Side-chain substitutions in an antibody Fv modelled against a cyclic nucleotide-binding domain

A lysine on a short N-terminal helix was the most distinctive residue of the site, its positive charge met by glutamates from the antibody's light chain. It belonged to a cyclic nucleotide-binding domain-containing protein from Hyphomicrobiales, whose site also took in neighbouring strands and a helical stretch nearer the C terminus. All complexes described here were modelled, and their binding outcomes were predicted rather than measured.

Target sequence: MTIEKCINEYDASEMIFEEGSTGRELFVVLDGKVDIVKNSGADRTVIVTLGKGEFFGEMAVIDGSARSASAVAAIAGTRVMRINHARFVYLVSQQPAFALMIMDALSKRLRASNAVNFRTAAP

Starting Fv: VH: EVQLVQSGAEVKKPGASVKVSCKASGYTISRSTIHWVRQAPGQGLEWIGYIGAPTNAITYRRKFQGRVTMTADTSTSTVYMELSSLRSEDTAVYYCARAIYNSKTGEMFVYWGQGTLVTVSS VL: DVQVTQSPSSLSASVGDRVTITCRSSQSVDDDDDDDEISWYLHKPGKAPQLLIYEESKRASGVPDRFSGSGSGTDFTLTISSLQPEDFATYYCQQSNLKSSTFGQGTKVEIK

The predicted pose of the binder on its target:
């Protein structure tokens, strides 16, 4: 029974993946919280904190790019489900609603990013 | 102690549906994946599929696509397996199983329900 | 779908015998791939199945040392080094990945 190995539990501050690393996995938060962080010199900046039902790491599974940020468990007992490329393709083929959920989340993130950029354009 | 308790035996006619329940005691199903496995008389074990409760991650064996539906009710810690368009060859003992993998220790545990006999006869 | 074939389908053995059961898969289990896995189960009539071996060679908690798993690629073996009275049962190998799981047809171990 293999799917159970795709569920990982983390302690607080434990690294899920590091910025610049390779991997073609998407993650879904099952419990707890995950911080998406960027390093800026010696400083770490939390870009977003993700909770139950939210996903991360999607760019690498879609286009094969290196990790653009680090993912870190924000609290002890954080659990995530790891979805590799083959599993992602399988889920899309069997449950098209899974793909729509991903697209909806990306669309919302894009609108939020555009709203910020639009505000900073004013004199 | 972890325990899975399944619903009782069922007798069904061909063309009907059956819905077998699997209730977890001592924990919530929101943190687990439930597999369904059956054994027809004189036959080996046959995997049907699984449901992963928090994300509704569902996978069915291709043979059962279109006839099986798995659902979960986290408020009662119960999963259900419904098999439709029953045939005589669906007569079997149906098991639910909870598999737990501890990613820190690498240990795997599998807990089984007691089984539910489903008989399909005219 | 992955096809899994066990050999033999049945065997007769005495207490104390070394028993070997083989499992052959139509799809290779890659050493570095965490998607595919071979497990072994024991099943007695009227009881639920019991996990013996997972990840090809790891014993499940509470499983005696006389049970061992080995193999790679498409060929896998369950060995019982010294058969005990409680070991007369049907044994199943199972190949699992993220898409599906397949049991072998079973090997019945009977008292001689």
């Amino acid at each position: 029974m293999t799917i159970e190995k795709c569920i990982n539990e983390y302690d607080a501050s434990e690294m899920i993946f590091e910025e610049g690393s390779t991997g073609r996995e998407l993650f879904v938060v099952l419990d707890g919280k995950v911080d998406i962080v960027k390093n800026s010199g010696a400083d770490r900046t939390v870009i977003v904190t993700l909770g139950k039902g939210e996903f991360f790491g999607e760019m690498a599974v879609i286009d094969g790019s290196a990790r653009s940020a680090s993912a870190v468990a924000a609290i002890a007992g954080t659990r995530v489900m790891r979805i590799n490329h083959a599993r992602f393709v399988y889920l899309v083929s069997q449950q098209p609603a899974f793909a729509l959920m991903i697209m909806d989340a990306l669309s919302k993130r894009l609108r939020a990013s555009n709203a910020v950029n639009f505000r900073t354009a004013a004199p | 102690e972890v325990q899975l308790v399944q619903s009782g035996a069922e007798v069904k006619k061909p063309g009907a549906s059956v819905k077998v329940s699997c209730k977890a005691s001592g924990y919530t199903i929101s943190r687990s994946t439930i597999h369904w496995v059956r054994q027809a008389p004189g036959q080996g074990l046959e995997w049907i599929g699984y449901i992963g409760a928090p994300t509704n991650a569902i996978t069915y064996r291709r043979k059962f696509q279109g006839r099986v539906t798995m659902t979960a009710d986290t408020s009662t810690s119960t999963v259900y397996m419904e098999l439709s368009s029953l045939r005589s060859e669906d007569t079997a003992v149906y098991y639910c199983a909870r598999a737990i993998y501890n990613s820190k220790t690498g240990e795997m545990f599998v807990y089984w329900g007691q089984g539910t006999l489903v008989t399909v006869s005219s | 779908d992955v096809q899994v074939t066990q050999s033999p389908s049945s065997l007769s053995a005495s207490v104390g015998d070394r028993v070997t059961i083989t499992c052959r898969s139509s799809q290779s289990v890659d050493d570095d791939d965490d998607d595919d896995e071979i497990s072994w189960y024991l099943h007695k009539p009227g009881k639920a199945p019991q996990l013996l071996i997972y990840e090809e060679s790891k014993r499940a908690s509470g499983v005696p040392d006389r049970f061992s798993g080995s193999g790679s690629g498409t060929d896998f073996t369950l060995t019982i080094s010294s058969l005990q009275p409680e070991d007369f049962a049907t044994y199943y190998c199972q190949q699992s990945n993220l898409k599906s799981s397949t049991f072998g047809q079973g090997t019945k171990v009977e008292i001689k």

Binder residues are marked HC (heavy chain) or LC (light chain), and unmarked residues belong to the target. Numbering is sequential along each chain and follows no antibody scheme. Each variant was made from, and compared with, the working design, meaning the best so far.

(1) HC I100F with LC E37K lowered predicted affinity, and the starting Fv remained the working design. HC Ile100 in CDR-H3 had only grazed Glu4, whereas LC Glu37 in CDR-L1 had formed a salt bridge with Lys5. The variant could not be placed reliably on the target. Repulsion between the new lysine and Lys5 was a plausible cause, although neither substitution was tested alone.

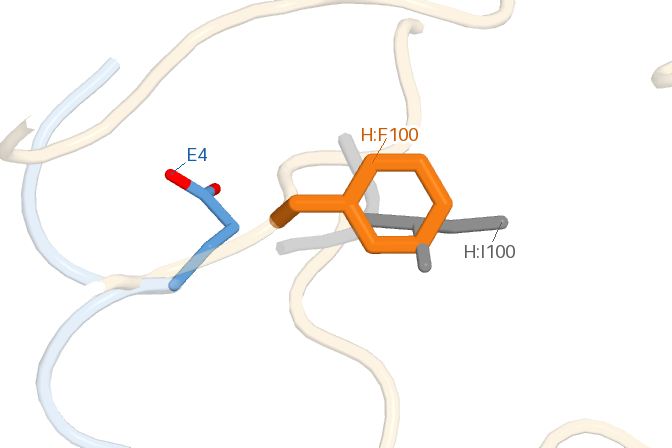
HC I100F near Glu4, overlaid on the earlier pose, with the old side chain gray, the new one orange and the target blue. These views use one predicted model apiece and draw its polar contacts as dashes; the text goes by what most predictions agree on, which may be fewer bonds.

(2) Predicted affinity decreased with HC A97K and HC K104N, and both were discarded. HC Ala97, at the base of CDR-H3, had no persistent target contact, while HC Lys104 had paired with Asp11. No dependable pose emerged. Losing that salt bridge could have been responsible, as could forcing a long, charged side chain into the loop's base.

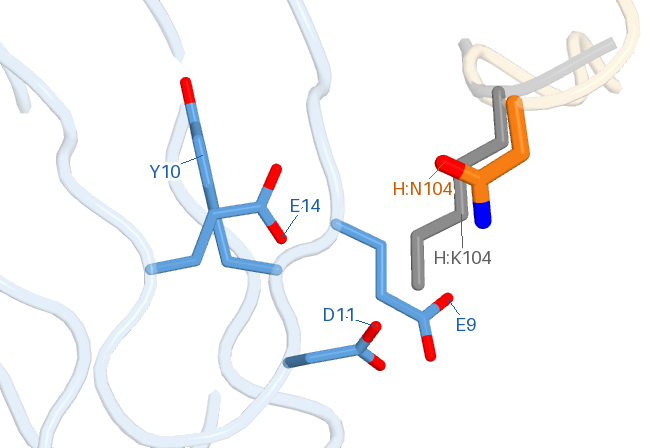
HC K104N, overlaid on the earlier pose, with Glu9, Tyr10, Asp11 and Glu14.

(3) The variant carrying HC Y101I and LC S96N had lower predicted affinity and was set aside. HC Tyr101 in CDR-H3 had rested against Glu4 and Lys5, and LC Ser96 in CDR-L3 had touched Met1 while its backbone hydrogen-bonded to Thr2. Either change might have disturbed the fit around the target's N terminus, but the new complex was too uncertain to show how.

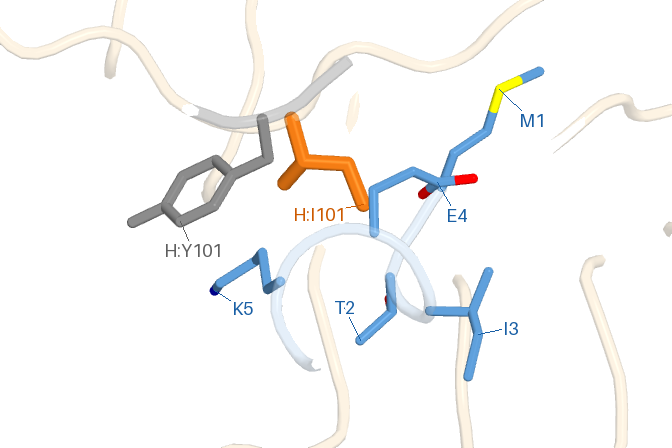
HC Y101I, overlaid on the earlier pose, beside Met1 through Lys5.

(4) HC R31S together with LC L98F increased predicted affinity, and both entered the working design. In CDR-H1, HC Arg31 had formed a salt bridge with Asp31 but lain against the similarly charged Arg79; serine instead hydrogen-bonded to Arg79. In CDR-L3, LC Leu98 had contacted Thr2, Ile3, Cys6 and Arg87, whereas phenylalanine lay against Ala86, Arg87 and Tyr90. Relief of repulsion, broader aromatic packing or both may have outweighed the hydrogen bonds lost at Arg87.

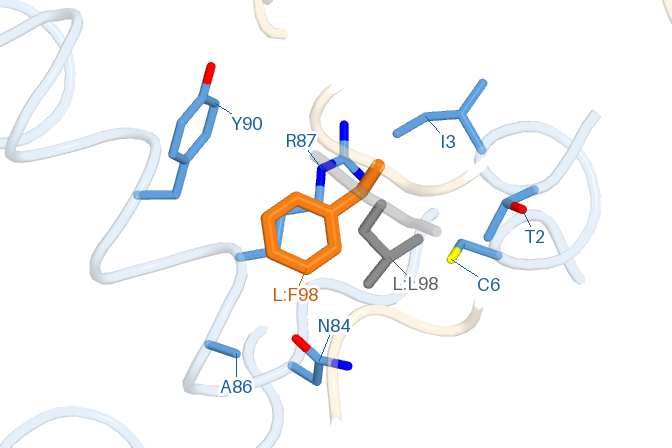
LC L98F among Thr2, Ile3, Cys6, Ala86, Arg87 and Tyr90.

(5) With HC P54V, predicted affinity was higher, and the substitution was carried forward. The CDR-H2 proline had touched Leu30; valine kept that contact and also reached Lys52. Further along the loop, HC Ala57 settled against Leu91 and HC Ile58 against Gln95. Removing proline's backbone constraint may have let the loop follow the target surface more closely.

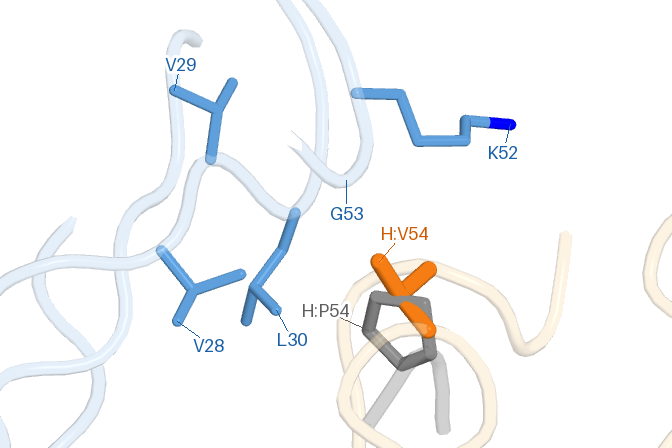
HC P54V beside Val28, Leu30, Lys52 and Gly53.

(6) HC M108V caused a large decrease in predicted affinity and was rejected. The CDR-H3 methionine had only brushed Met1 and Lys5, and valine packed against Ile3. In CDR-H2, however, HC Val54, HC Thr55 and HC Ala57 lost contact with Lys52, Met81 and Leu91, respectively. This suggested that methionine supported the arrangement of the loops in a way that a short, branched residue could not.

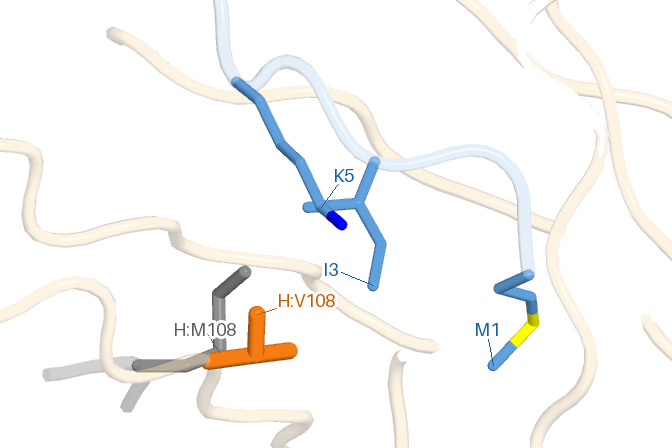
HC M108V with Met1, Ile3 and Lys5.

(7) HC T55I produced a large increase in predicted affinity and joined the working design. Threonine at this CDR-H2 position had contacted Val28 and Met81. Isoleucine retained Val28 and reached the target's helical residues Phe98 and Met101. All these partners were nonpolar, so exchanging a hydroxyl group for hydrocarbon probably suited the patch. The backbones of LC Asp35 and LC Phe98 also gained hydrogen bonds to that of Met1.

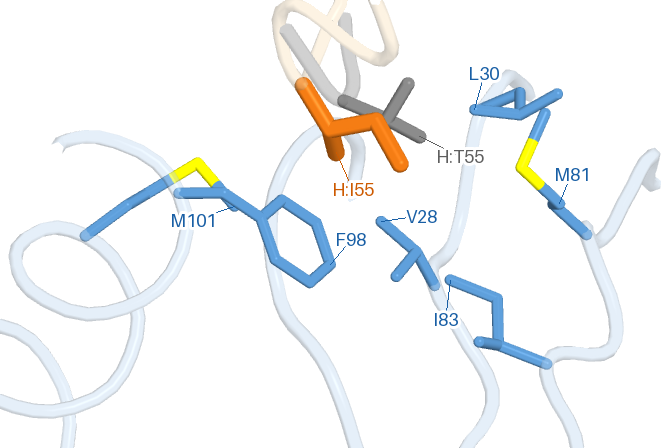
HC T55I among the target's Val28, Met81, Phe98 and Met101.

(8) Predicted affinity was much lower with HC T59Y, so threonine stayed. Both side chains lay against Tyr90, and the larger ring found no additional partner. Despite some gains elsewhere, its CDR-H2 neighbours HC Ala57 and HC Ile58 parted from Leu91 and Gln95, and HC Ser30 lost its hydrogen bond to the Leu30 backbone. Tyrosine's bulk may have wedged this part of the loop away from the helix.

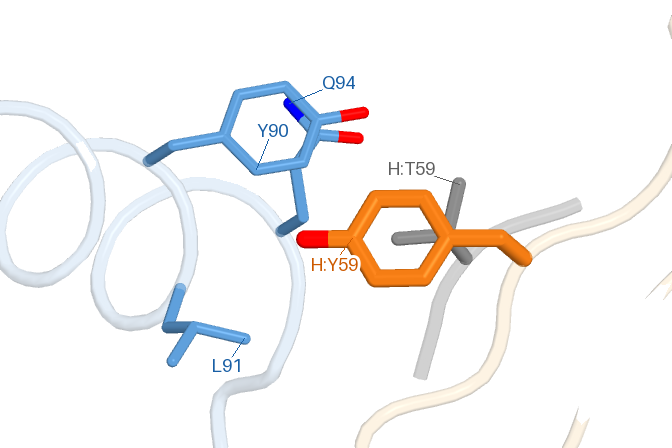
HC T59Y beside Tyr90, Leu91 and Gln94.

(9) Combining HC G52L and HC I100W raised predicted affinity, and the pair was retained. HC Gly52 in CDR-H2 had made no lasting contact, whereas leucine reached Ile3. In CDR-H3, HC Ile100 had skimmed Glu4 and Arg79, whereas tryptophan packed against Arg79, a pairing generally favorable for an aromatic ring and a cation. HC Ser30 and HC Ser31 also gained hydrogen bonds to Lys52 and Asp31, respectively. Both substitutions plausibly filled unused space, but their contributions could not be separated.

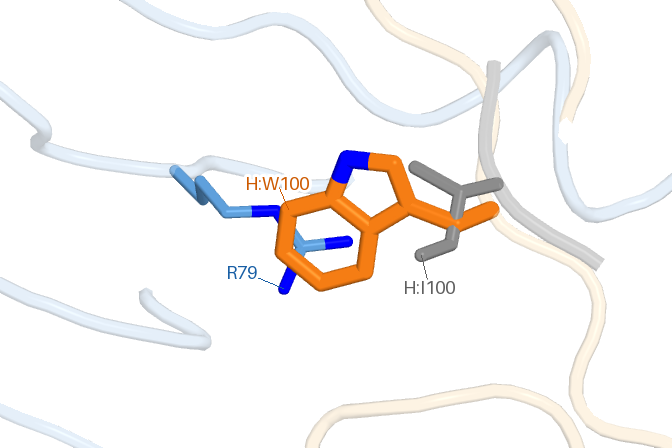
HC I100W next to Arg79.

(10) LC F98L decreased predicted affinity and was not kept. By this stage the CDR-L3 phenylalanine lay among Ile3, Cys6, Met81, Arg87, Tyr90 and Leu91, with a backbone hydrogen bond to Met1. Leucine reached only Thr2, Ile3 and Arg87 and lacked that bond. Made alone, this reversal supported a role for the ring itself, probably in spanning the space between the target's N-terminal and later helices.

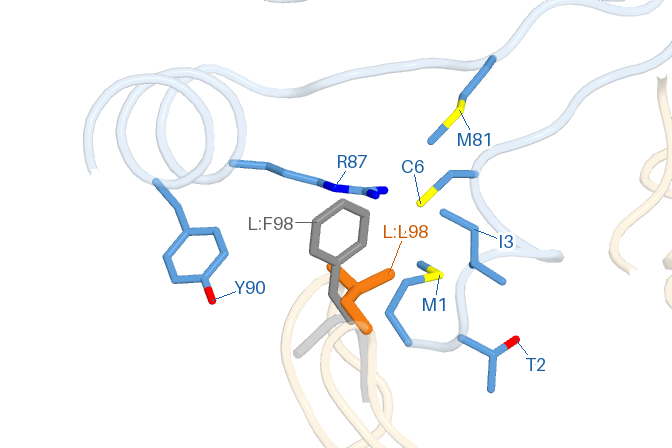
LC F98L with Met1, Thr2, Ile3, Cys6, Met81, Arg87 and Tyr90.

(11) HC I55V with LC N97S left predicted affinity essentially unchanged, and the working design stood. HC Ile55 now contacted Val28, Met81 and the target's Phe98, and valine gave up only the last. In CDR-L3, serine was as peripheral to Met1 and Thr2 as asparagine had been. Since valine resembles threonine in shape, the result suggested that nonpolar character mattered more than length at HC position 55.

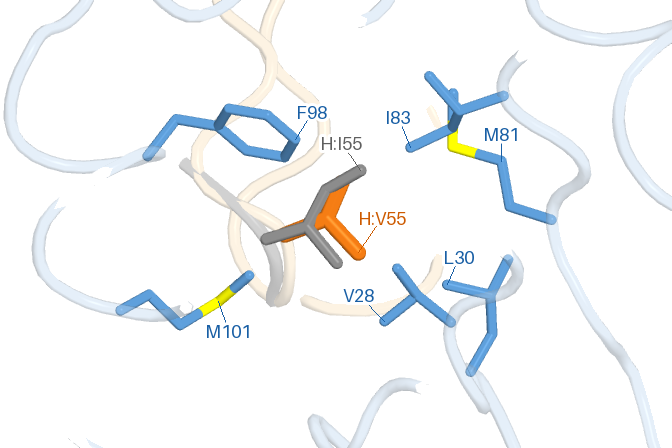
HC I55V among the target's Val28, Leu30, Met81 and Phe98.

(12) For HC Y101R paired with LC K99P, predicted affinity was lower, and neither was adopted. Arginine preserved the tyrosine's packing against Glu4 and Lys5, and proline in CDR-L3 preserved the lysine's contact with Tyr90. The direct contacts therefore did not explain the decrease. Elsewhere, alongside some gains, HC Leu52 left Ile3 and HC Ala57 left Leu91, hinting at a less suitable overall fit.

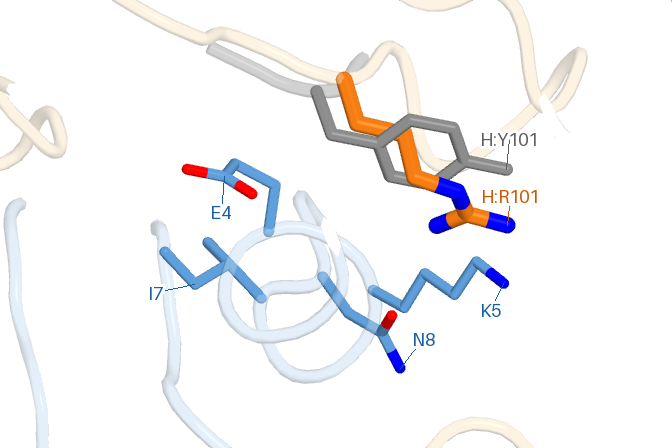
HC Y101R beside Glu4, Lys5, Ile7 and Asn8.

(13) Predicted affinity held about level with HC I55V and HC Y101N, which were not carried forward. Valine kept Val28 but lost Met81 and the target's Phe98, which HC Asn56 contacted instead. HC Asn101 lay against Glu4 and Lys5 as tyrosine had. An aromatic ring thus appeared dispensable at that CDR-H3 position, at least in this combination.

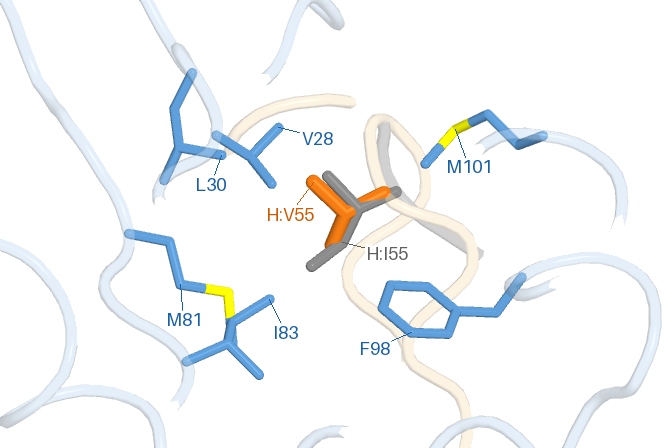
HC I55V with the target's Val28, Met81, Ile83 and Phe98.

(14) HC S103F and LC F98I together gave lower predicted affinity and were dropped. In CDR-H3, HC Ser103 had touched Asn8 and hydrogen-bonded to the Glu9 backbone; phenylalanine contacted Asn8 and Tyr10 but had no hydroxyl for that bond. LC Ile98 kept Met1, Ile3 and Arg87 while losing Cys6, Met81, Tyr90 and Leu91. The smaller footprint echoed that of leucine in variant 10, although either substitution could have contributed.

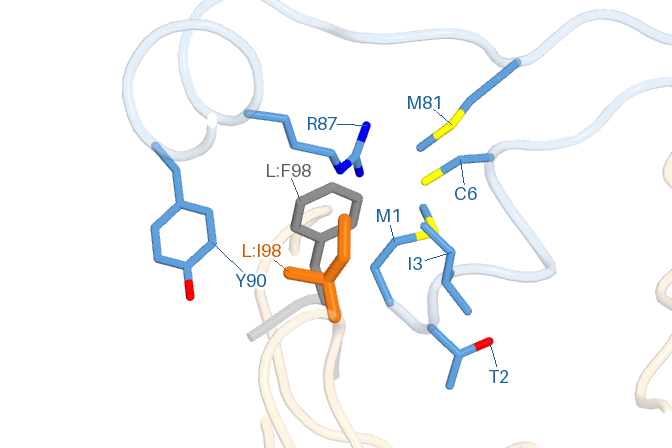
LC F98I among Met1, Ile3, Cys6, Met81, Arg87 and Tyr90.

(15) A decrease in predicted affinity followed HC T33K, and threonine was retained. This CDR-H1 residue had fitted against Ile3 and Glu4, which lysine scarcely touched despite the glutamate's complementary charge. The binder shifted on the target, losing the hydrogen bonds from HC His35 to Glu4 and from HC Ser31 to Asp31 and Arg79. The position probably lacked room for so long a side chain.

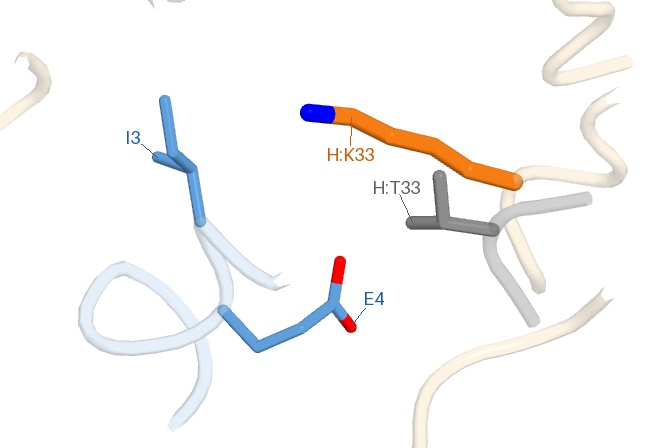
HC T33K next to Ile3 and Glu4.

(16) LC E55D made no appreciable difference to predicted affinity, so the working design kept glutamate. The CDR-L2 glutamate had both packed against Lys5 and formed a salt bridge with it. The shorter aspartate lost the packing but maintained the bridge, suggesting that charge was the more important property.

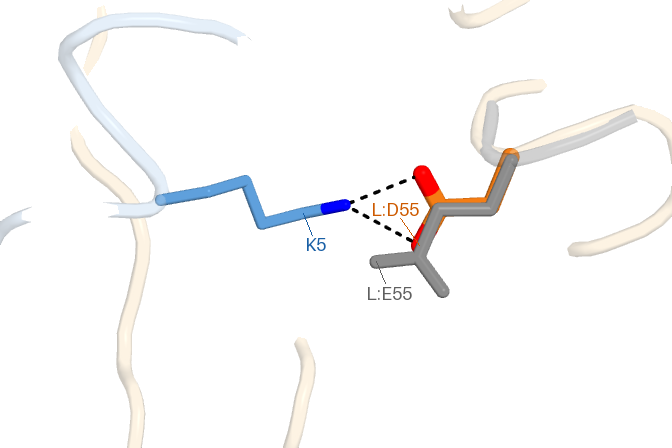
LC E55D beside Lys5.

(17) With LC E37D, predicted affinity was about the same, and the substitution was not taken up. Aspartate in CDR-L1 packed against Thr2 instead of Lys5, yet preserved the glutamate's salt bridge to Lys5. The flexible lysine apparently accommodated an acidic partner of either length.

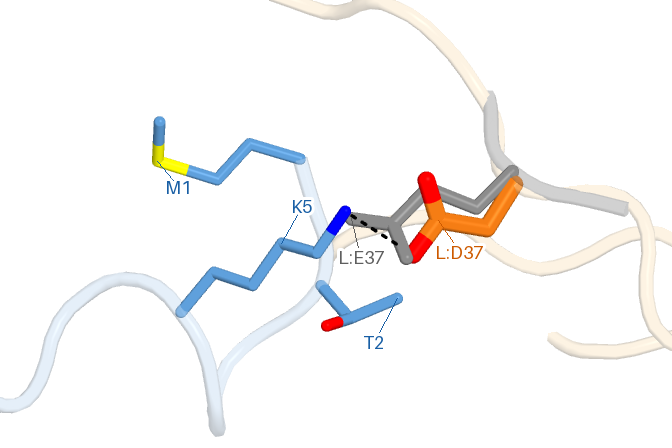
LC E37D with Met1, Thr2 and Lys5.

The best design overall was variant 9, whose predicted affinity was much higher than that of the starting Fv and whose interface was modelled with confidence. It carried HC R31S, HC G52L, HC P54V, HC T55I, HC I100W and LC L98F.

Final Fv: VH: EVQLVQSGAEVKKPGASVKVSCKASGYTISSSTIHWVRQAPGQGLEWIGYILAVINAITYRRKFQGRVTMTADTSTSTVYMELSSLRSEDTAVYYCARAWYNSKTGEMFVYWGQGTLVTVSS VL: DVQVTQSPSSLSASVGDRVTITCRSSQSVDDDDDDDEISWYLHKPGKAPQLLIYEESKRASGVPDRFSGSGSGTDFTLTISSLQPEDFATYYCQQSNFKSSTFGQGTKVEIK

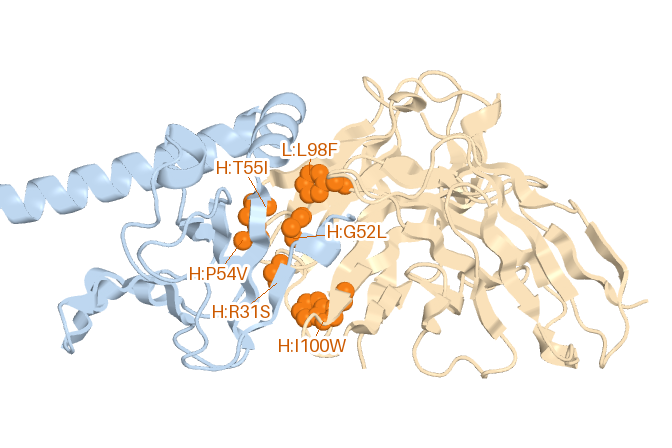
The whole final complex, with the target pale blue, the binder pale orange and side chains differing from the start as orange spheres.

Taken together, the predictions favored nonpolar packing bordered by matched charges. The clearest preferences were for an aliphatic residue, isoleucine or apparently valine, at HC 55 against the Val28 patch; phenylalanine at LC 98 between Ile3 and Tyr90; and valine over proline at HC 54. Leucine at HC 52 against Ile3, and serine at HC 31 and tryptophan at HC 100 beside Arg79, were favored only as members of pairs. Around Lys5, either acidic residue served at LC 37 or LC 55, while HC Lys104 complemented Asp11 and Glu14 in the final model.

The predictions disfavored bulky replacements for the threonines at HC 33 and HC 59, valine in place of HC Met108, and loss of the ring at LC 98. Paired variants that removed the charge partners at LC 37 or HC 104 also had lower predicted affinity. Added size appeared useful where a side chain reached new target surface, and costly where it displaced neighbours that already fitted.